# Design review: a minibinder for the Faecalicoccus pleomorphus DJ-1/PfpI family protein

The target is a DJ-1/PfpI family protein from Faecalicoccus pleomorphus.

Target sequence: MEDQHQPILERAVSFLEAGKTAAAICGATLGLAKQGILNRYQHTSNALFYLQSIDTYRGSSYYIDKVTIQVQNLTTASFVGSLLWAKYIMENLKLYSEQTLDAWYRYFSIGQVEYFEKLVASFNEEIH

Starting binder: EREREREREIERLKKEIERLIKELIKKSEDSEEIQAIFIIVAIALFDFKKMVKSEKKKKESVKSLRPIIALLRRLLSRN

Co-folded model of the target and the binder:
């Protein structure tokens, strides 16, 4: 299992250095910390002390205490920031319209029926 | 009991995430485009061992897992 993660982590660093998008959430941010990339990129995680458990981590001045952030071409999140994290990734990959993703995010974060109606309407429009 | 039912739901969601990641890995072996998509989606499973005891935190864990599943399912359906 850990051996499978090393190639993925190396590929993610290569993507970032090439200006392509990369994303990590929760324990995956420890993997990026081990690679040294968080010493140079603004990022977040479950907590600062969580990353500080990595001996080679020198990125405290780049740490931003939010549940999810996207800065430059890197999107990072704590585990509880998964909704916004997923929204950013879907936006980056253009998997849904901005209207659909906004309605989706607001409905699942706030829960008002108005956003459910907007979400249904946006899906009908996208089918066409 | 509700606490027990919620723990079973968390375990089911973790297994679904593992299944979806495995399918993405398999698809990435055959396509550089899918490999790039897989690299964008980070492995989220490493901290699931520390599931908390309280009903509030178990409910919050389920809430956090569902967007990851939605993303992974969409990535697989994209081809």
């Amino acid at each position: 299992m850990e051996d499978q993660h090393q190639p993925i982590l190396e590929r993610a660093v290569s993507f970032l250095e090439a200006g392509k998008t990369a994303a990590a959430i929760c324990g995956a941010t420890l993997g990026l910390a081990k690679q040294g990339i968080l010493n140079r990129y603004q990022h977040t995680s479950n907590a600062l002390f969580y990353l500080q458990s990595i001996d080679t981590y020198r990125g405290s001045s780049y740490y931003i205490d939010k549940v999810t952030i996207q800065v430059q071409n890197l999107t990072t999140a704590s585990f509880v920031g998964s909704l916004l994290w997923a929204k950013y990734i879907m936006e980056n990959l253009k998997l849904y319209s901005e209207q659909t993703l906004d309605a989706w995010y607001r409905y699942f974060s706030i829960g008002q029926v108005e956003y459910f109606e907007k979400l249904v309407a946006s899906f009908n429009e996208e089918i066409h | 009991e509700r606490e027990r039912e919620r723990e079973r739901e968390i375990e089911r969601l973790k297994k679904e995430i593992e299944r979806l990641i495995k399918e993405l890995i398999k698809k990435s072996e055959d396509s550089e485009e899918i490999q790039a998509i897989f690299i964008i989606v980070a492995i989220a499973l490493f901290d699931f061992k520390k599931m908390v005891k309280s009903e509030k935190k178990k409910k919050e864990s389920v809430k956090s897992l569902r967007p990851i599943i939605a993303l992974l399912r969409r990535l697989l359906s994209r081809n």

All structures and binding effects described here are predicted by computation, and none has been measured in a laboratory.

## Round 1: I43A/R74I

I43A/R74I is expected to leave affinity about unchanged, so the starting binder remains the template for further swaps. In binder helix 2, the shorter A43 only grazes target H5, where isoleucine rested. In helix 3, I74 keeps target Y96 but cannot make arginine's hydrogen bond to the target L95 backbone. Neither contact seems essential in this pose.

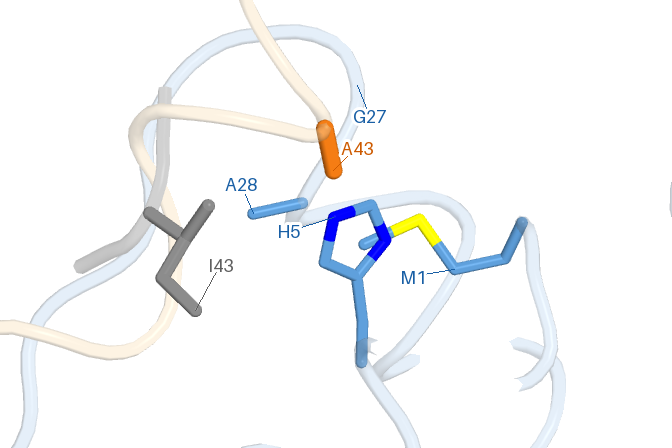
I43A near target H5 and A28, with the old side chain gray, the new one orange and target residues blue. Dashes in these pictures mark polar contacts in a single prediction; some don't hold up in repeat predictions, and the text doesn't count them.

## Round 2: Q35N/F38I

Q35N/F38I is expected to enhance affinity and becomes the template. Neither original helix 2 residue holds the target steadily. In a shifted pose, N35 brushes target F15, while I38 lies against target R11, A12 and F15 and forms backbone hydrogen bonds with target T21 and A23. Beta-branched isoleucine may suit this pairing along a strand, though the swaps are not tested separately.

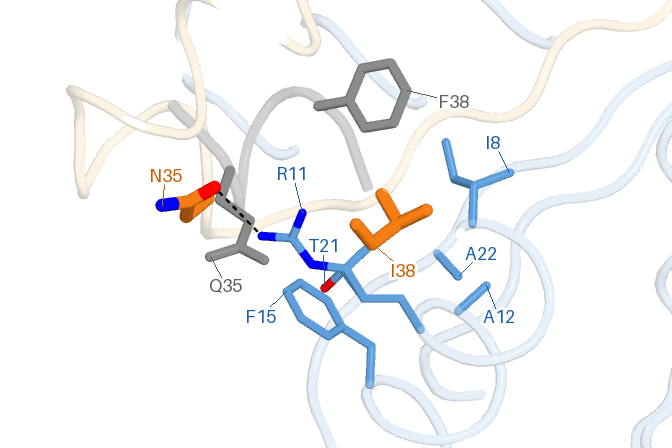
F38I and Q35N beside target R11, A12, F15 and T21.

## Round 3: E32P/V41L/I43A

With E32P/V41L/I43A, affinity is expected to fall. Binder P32 reaches target F15, but L41 loses valine's packing against target I25 and W85, and A43 gives up target F79. The pose moves, taking binder I38 off its patch. Looser hydrophobic packing along helix 2 is a plausible cause.

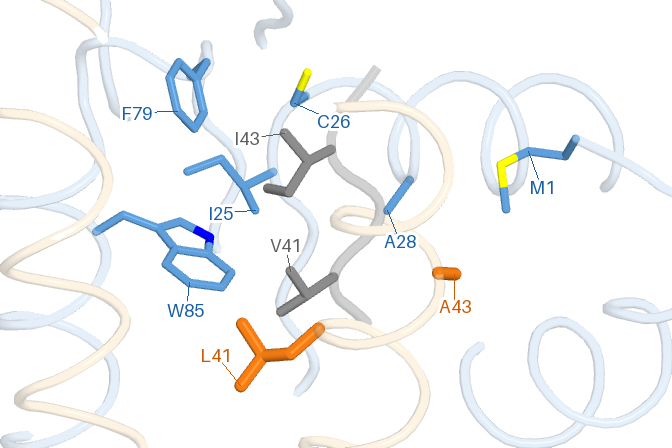
V41L and I43A with target I25, A28, F79 and W85.

## Round 4: I38D/F46I/R78F

I38D/F46I/R78F is expected to reduce affinity. D38 keeps none of isoleucine's contacts, and as the pose shifts, binder I40 loses its backbone bonds to target A23 and I25. Binder position 46 stays off the target and position 78 stays on target L95, making the new charge at a largely nonpolar patch the likeliest culprit.

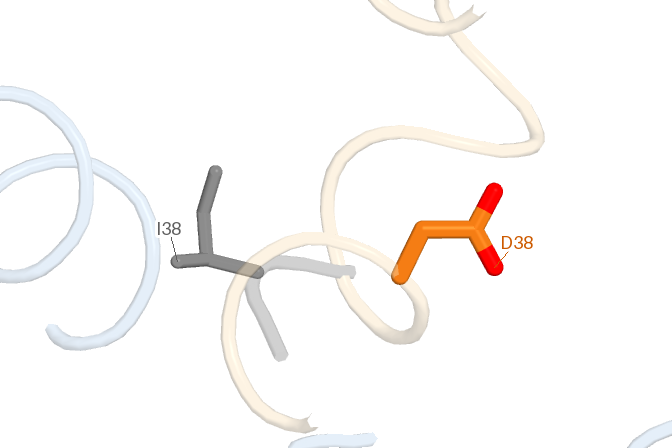
I38D, with no target residue near enough to draw.

## Round 5: S64D/R78Y

Reduced affinity is expected from S64D/R78Y, both in helix 3. D64 retains serine's contacts with target F79 and S82 and adds target V80, while Y78 meets target L95 as arginine does. Binder A42 loses target M1, but these small changes do not clearly explain the decline.

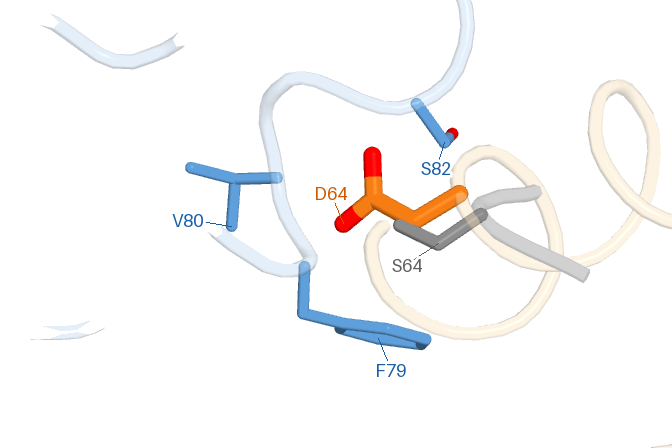
S64D next to target F79, V80 and S82.

## Round 6: A42G/L75V

A42G/L75V makes little difference to predicted affinity and is not kept. Without a methyl group, G42 stops packing against target M1, G27 and A28, and its backbone bond moves from target G27 to I25. The shorter V75 only skims target L95. The lost packing appears dispensable.

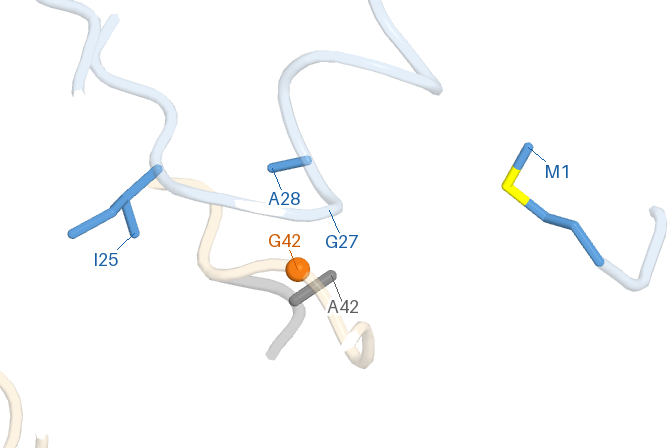
A42G among target M1, I25, G27 and A28.

## Round 7: I40A/A42K/S64D

I40A/A42K/S64D is expected to enhance affinity, and all three swaps enter the template. A40 loses isoleucine's packing and backbone bonds along the target strand, K42 moves from target M1, G27 and A28 to H5, and D64 again adds target V80.

The binder resettles, with its E32 forming a salt bridge to target R11 and its E33 meeting target K20. The benefit may come from this new seating rather than any single side chain.

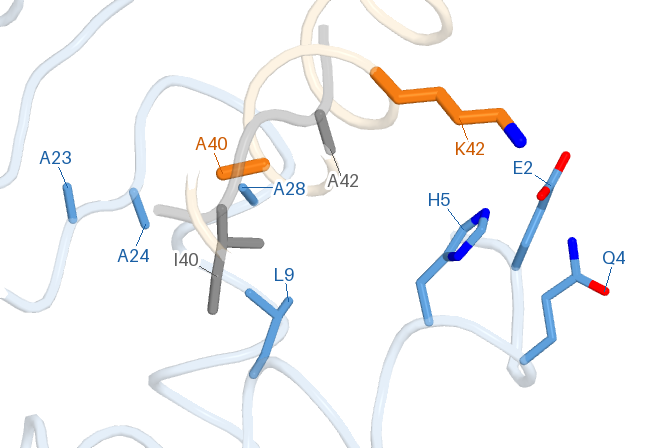
I40A and A42K near target H5, L9, A23 and A24.

## Round 8: I43M/L65M

Affinity is expected to hold roughly steady with I43M/L65M, so the template stands. M43 keeps target A28 and trades target M1, H5 and G27 for L9, while M65 replaces leucine against target F79. Flexible, nonpolar methionine seems an adequate substitute at both sites.

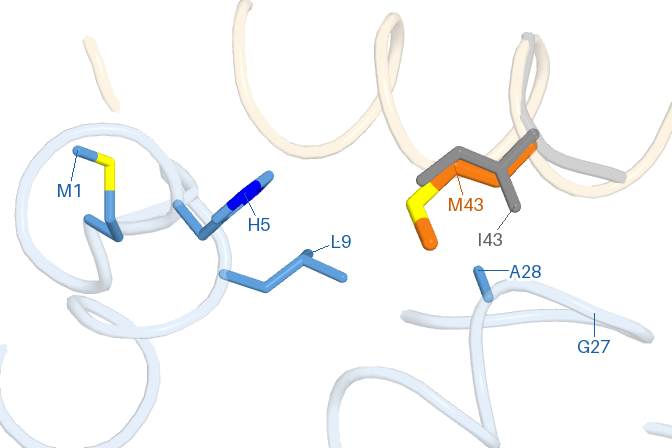
I43M with target M1, H5, L9, G27 and A28.

## Round 9: A44E/K63Q

A44E/K63Q is expected to reduce affinity sharply. Binder A44 nestles against target I25 and F79, whereas E44 finds no stable partner, and Q63 loses only a faint contact with target S82. The pose shifts, breaking the polar bonds of binder E32 and E33. Glutamate is probably too large and polar for alanine's niche.

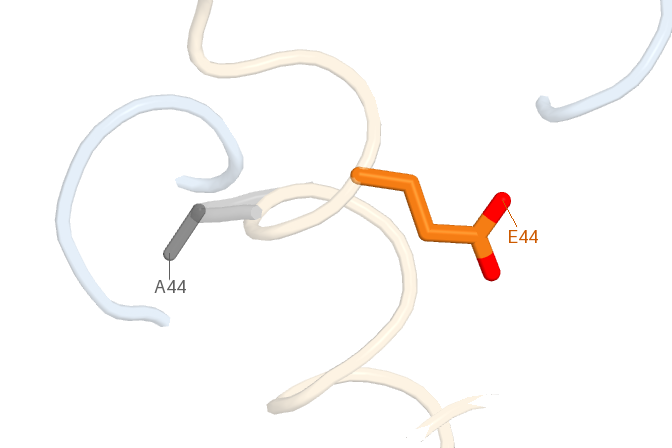
A44E, with no target residue within drawing range.

## Round 10: E33R/I43L

A large loss of affinity is expected for E33R/I43L. Binder E33 lies against target K20 and hydrogen-bonds to the target T21 backbone, but R33 turns to target L93. L43 retains only target A28, and binder E32 loses its salt bridge. Reversing a charge beside a lysine could be costly, though leucine's shape may also contribute.

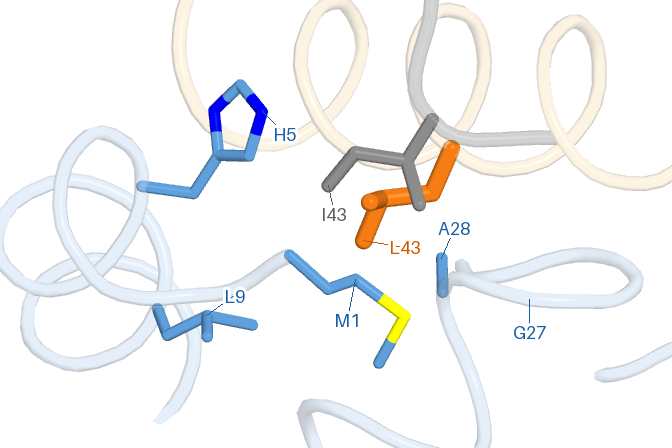
I43L alongside target M1, H5, G27 and A28.

## Round 11: I34Y/P67I/R74W

I34Y/P67I/R74W is expected to reduce affinity greatly. In the template, I34 touches target L93, P67 fits against target S82, L83 and W104, and R74 bonds to the target L95 backbone. The bulkier replacements may crowd these sites, but the variant cannot be placed reliably, so the cause stays open.

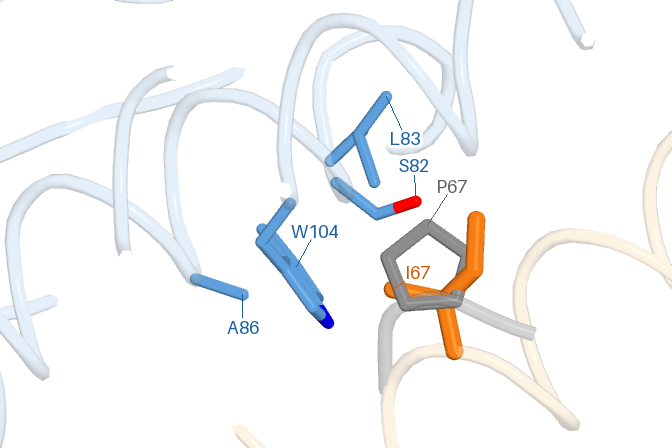
P67I near target S82, L83, A86 and W104.

## Round 12: E32N/A36F/K42I

With E32N/A36F/K42I, expected affinity drops steeply. All three helix 2 positions disengage: 32 from target R11 and F15, 36 from target I8 and F15, and 42 from target H5. Neutral asparagine cannot form the salt bridge, and phenylalanine may not fit where alanine does.

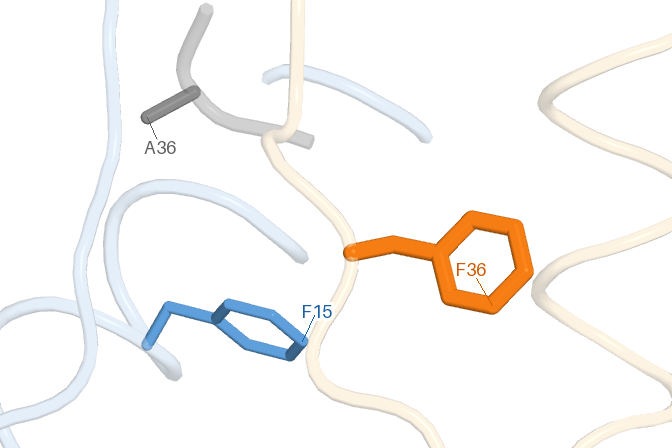
A36F with target F15.

## Round 13: K63Y/L65N/A70T

The helix 3 swaps K63Y/L65N/A70T are expected to reduce affinity markedly. Y63 gains target F79 and T70 keeps target W104, but N65 hardly reaches the F79 ring that leucine covered. Binder D64 also loses target F79 and V80. A polar amide probably suits this hydrophobic loop poorly.

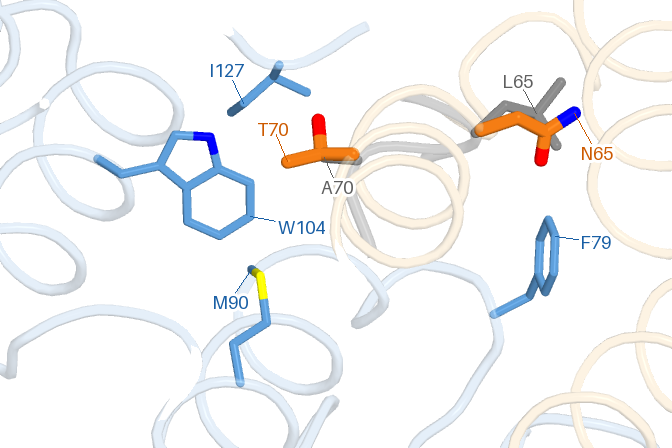
A70T and L65N near target F79, M90 and W104.

## Round 14: I37T/I43L/R74L

Much weaker affinity is predicted for I37T/I43L/R74L. T37 still meets target I89, L43 slides from target M1, H5 and G27 toward I8 and L9, and L74 forfeits the bond to the target L95 backbone. Binder E32 switches from target R11 to K20, and binder E33 loses its hydrogen bond. This disrupted polar network may underlie the loss.

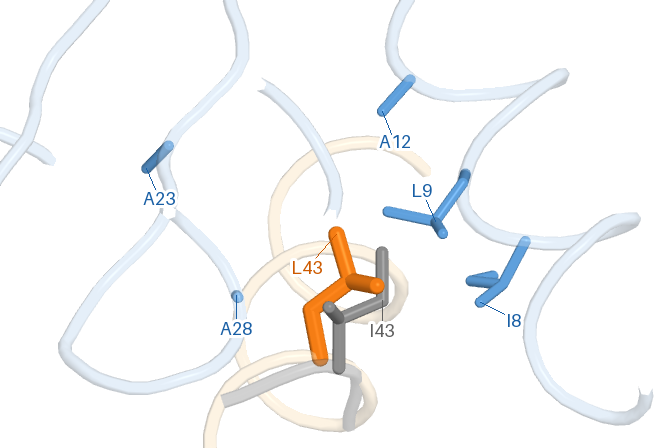
I43L beside target I8, L9, A12 and A28.

## Round 15: K42I/A44V

K42I/A44V is expected to reduce affinity by a wide margin. I42 leaves target H5, and V44 keeps target I25 but loses target F79. The binder shifts, again breaking the polar bonds of its E32 and E33. Even valine may be too bulky at binder position 44, although K42I could share the blame.

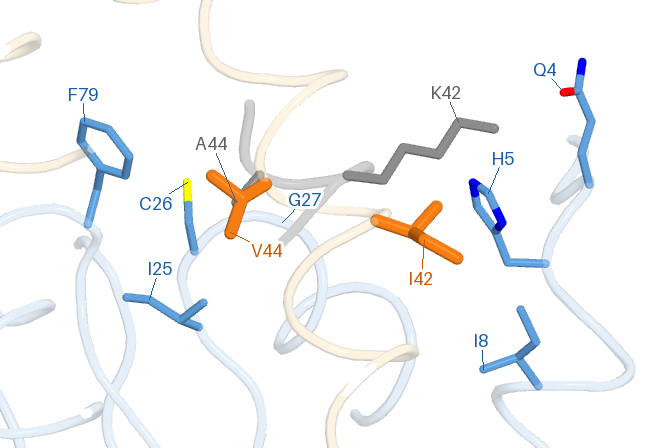
A44V and K42I with target H5, I8, I25 and F79.

## Round 16: I43T/L71Y

For I43T/L71Y, a steep fall in affinity is expected. Template I43 meets target M1, H5, G27 and A28, and template L71 sits against target W85, I89 and M90. The variant has no dependable placement, so crowding by tyrosine and poorer packing by polar threonine remain guesses.

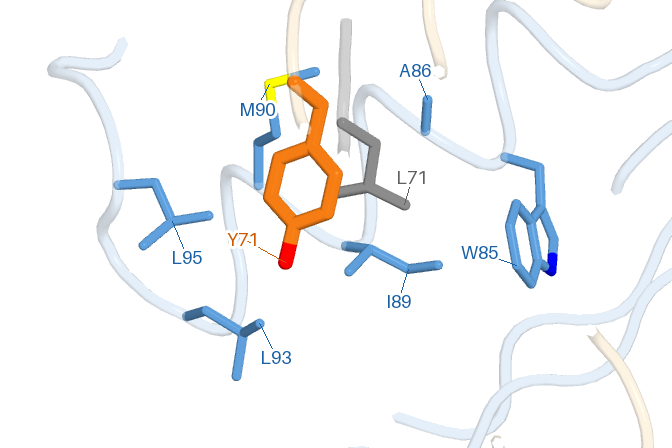
L71Y overlaid on the template's pose, near target W85, I89 and M90.

## Round 17: A44V/L71M

A44V/L71M is expected to reduce affinity substantially. V44 holds target F79 but loses target I25, while M71 keeps leucine's partners and adds target A86. Binder A36 and A70 lose target F15 and W104, respectively. Valine again fails to span both of alanine's partners, which casts suspicion on it without clearing methionine.

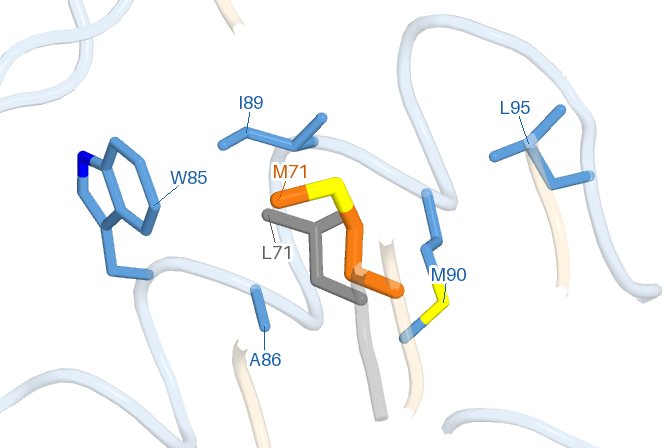
L71M among target W85, A86, I89 and M90.

## Round 18: E33Q/D47Y

E33Q/D47Y brings a large reduction in expected affinity. Q33 stays near target K20 but loses the bond to the target T21 backbone. Y47 still touches target G27 but lacks aspartate's hydrogen bond to target Y50. Either or both carboxylates may help hold helix 2 in place.

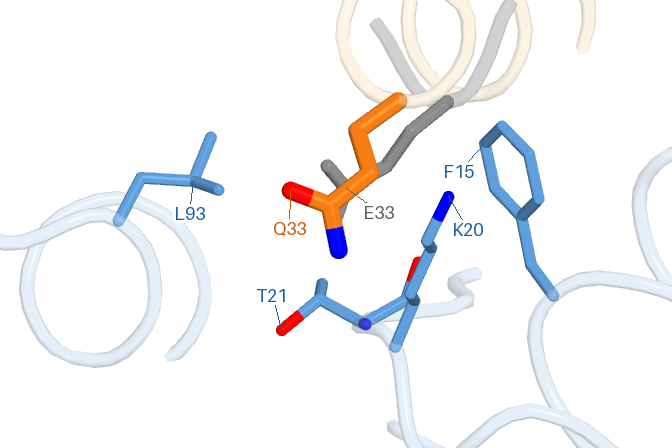
E33Q near target F15, K20, T21 and L93.

## Round 19: A36G/D64A

A36G/D64A is expected to enhance affinity and is carried forward. G36 gives up target I8 and F15. A64 loses target V80 but keeps target F79 and its backbone hydrogen bond to target S82, while binder R74 gains target M90. The contacts do not readily explain the gain. Glycine may ease backbone strain, or alanine may avoid the cost of partly burying a charge.

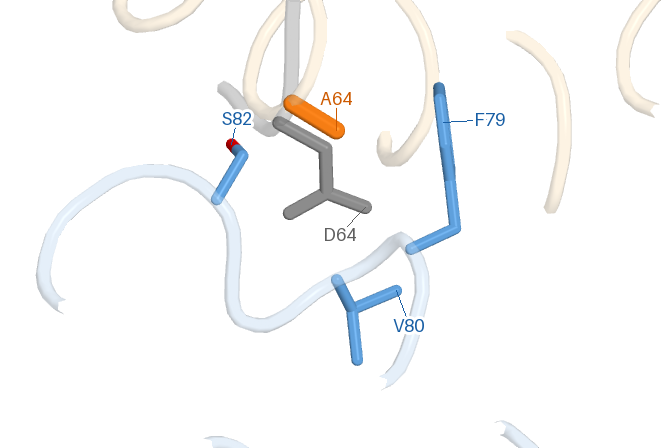
D64A beside target F79, V80 and S82.

## The resulting design

The best design comes from round 19 and carries Q35N/A36G/F38I/I40A/A42K/S64A relative to the start. Its expected affinity is far higher than the starting binder's, and its interface is confidently modelled.

Final binder: EREREREREIERLKKEIERLIKELIKKSEDSEEINGIIIAVKIALFDFKKMVKSEKKKKESVKALRPIIALLRRLLSRN

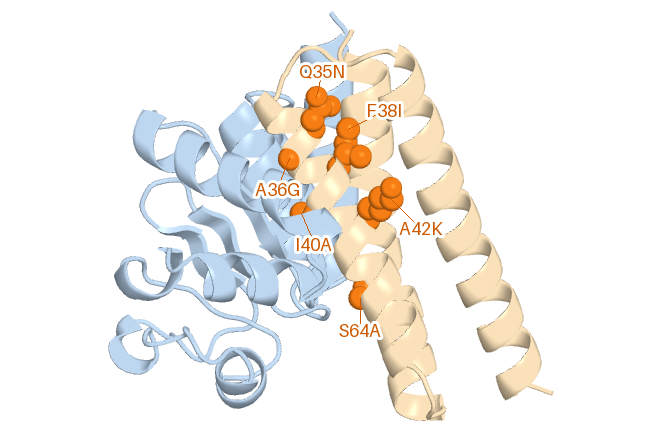
The final complex, with the target pale blue, the binder pale orange and side chains changed from the start as orange spheres.

## What this target wants

The predictions favor a closely fitted nonpolar interface. In binder helix 2, V41 meets target W85, A44 meets target I25, and F48 meets target F79. In helix 3, A64 and L65 also cover target F79, P67 sits by target L83 and W104, and L71 lies against target W85, I89 and M90. Methionine appears tolerable at binder positions 43 and 65.

Around this core, they favor acids at binder positions 33 and 47, bonding to the target T21 backbone and target Y50. Small residues at binder positions 36, 40 and 64 accompany predicted gains, as does I38, although it is not a main contact in the final pose.

They disfavor enlarging binder A44 or L71, placing aspartate at binder position 38 or asparagine at 65, and replacing binder E33 or D47. Because every round combines swaps, these preferences are inferences that single swaps would need to confirm.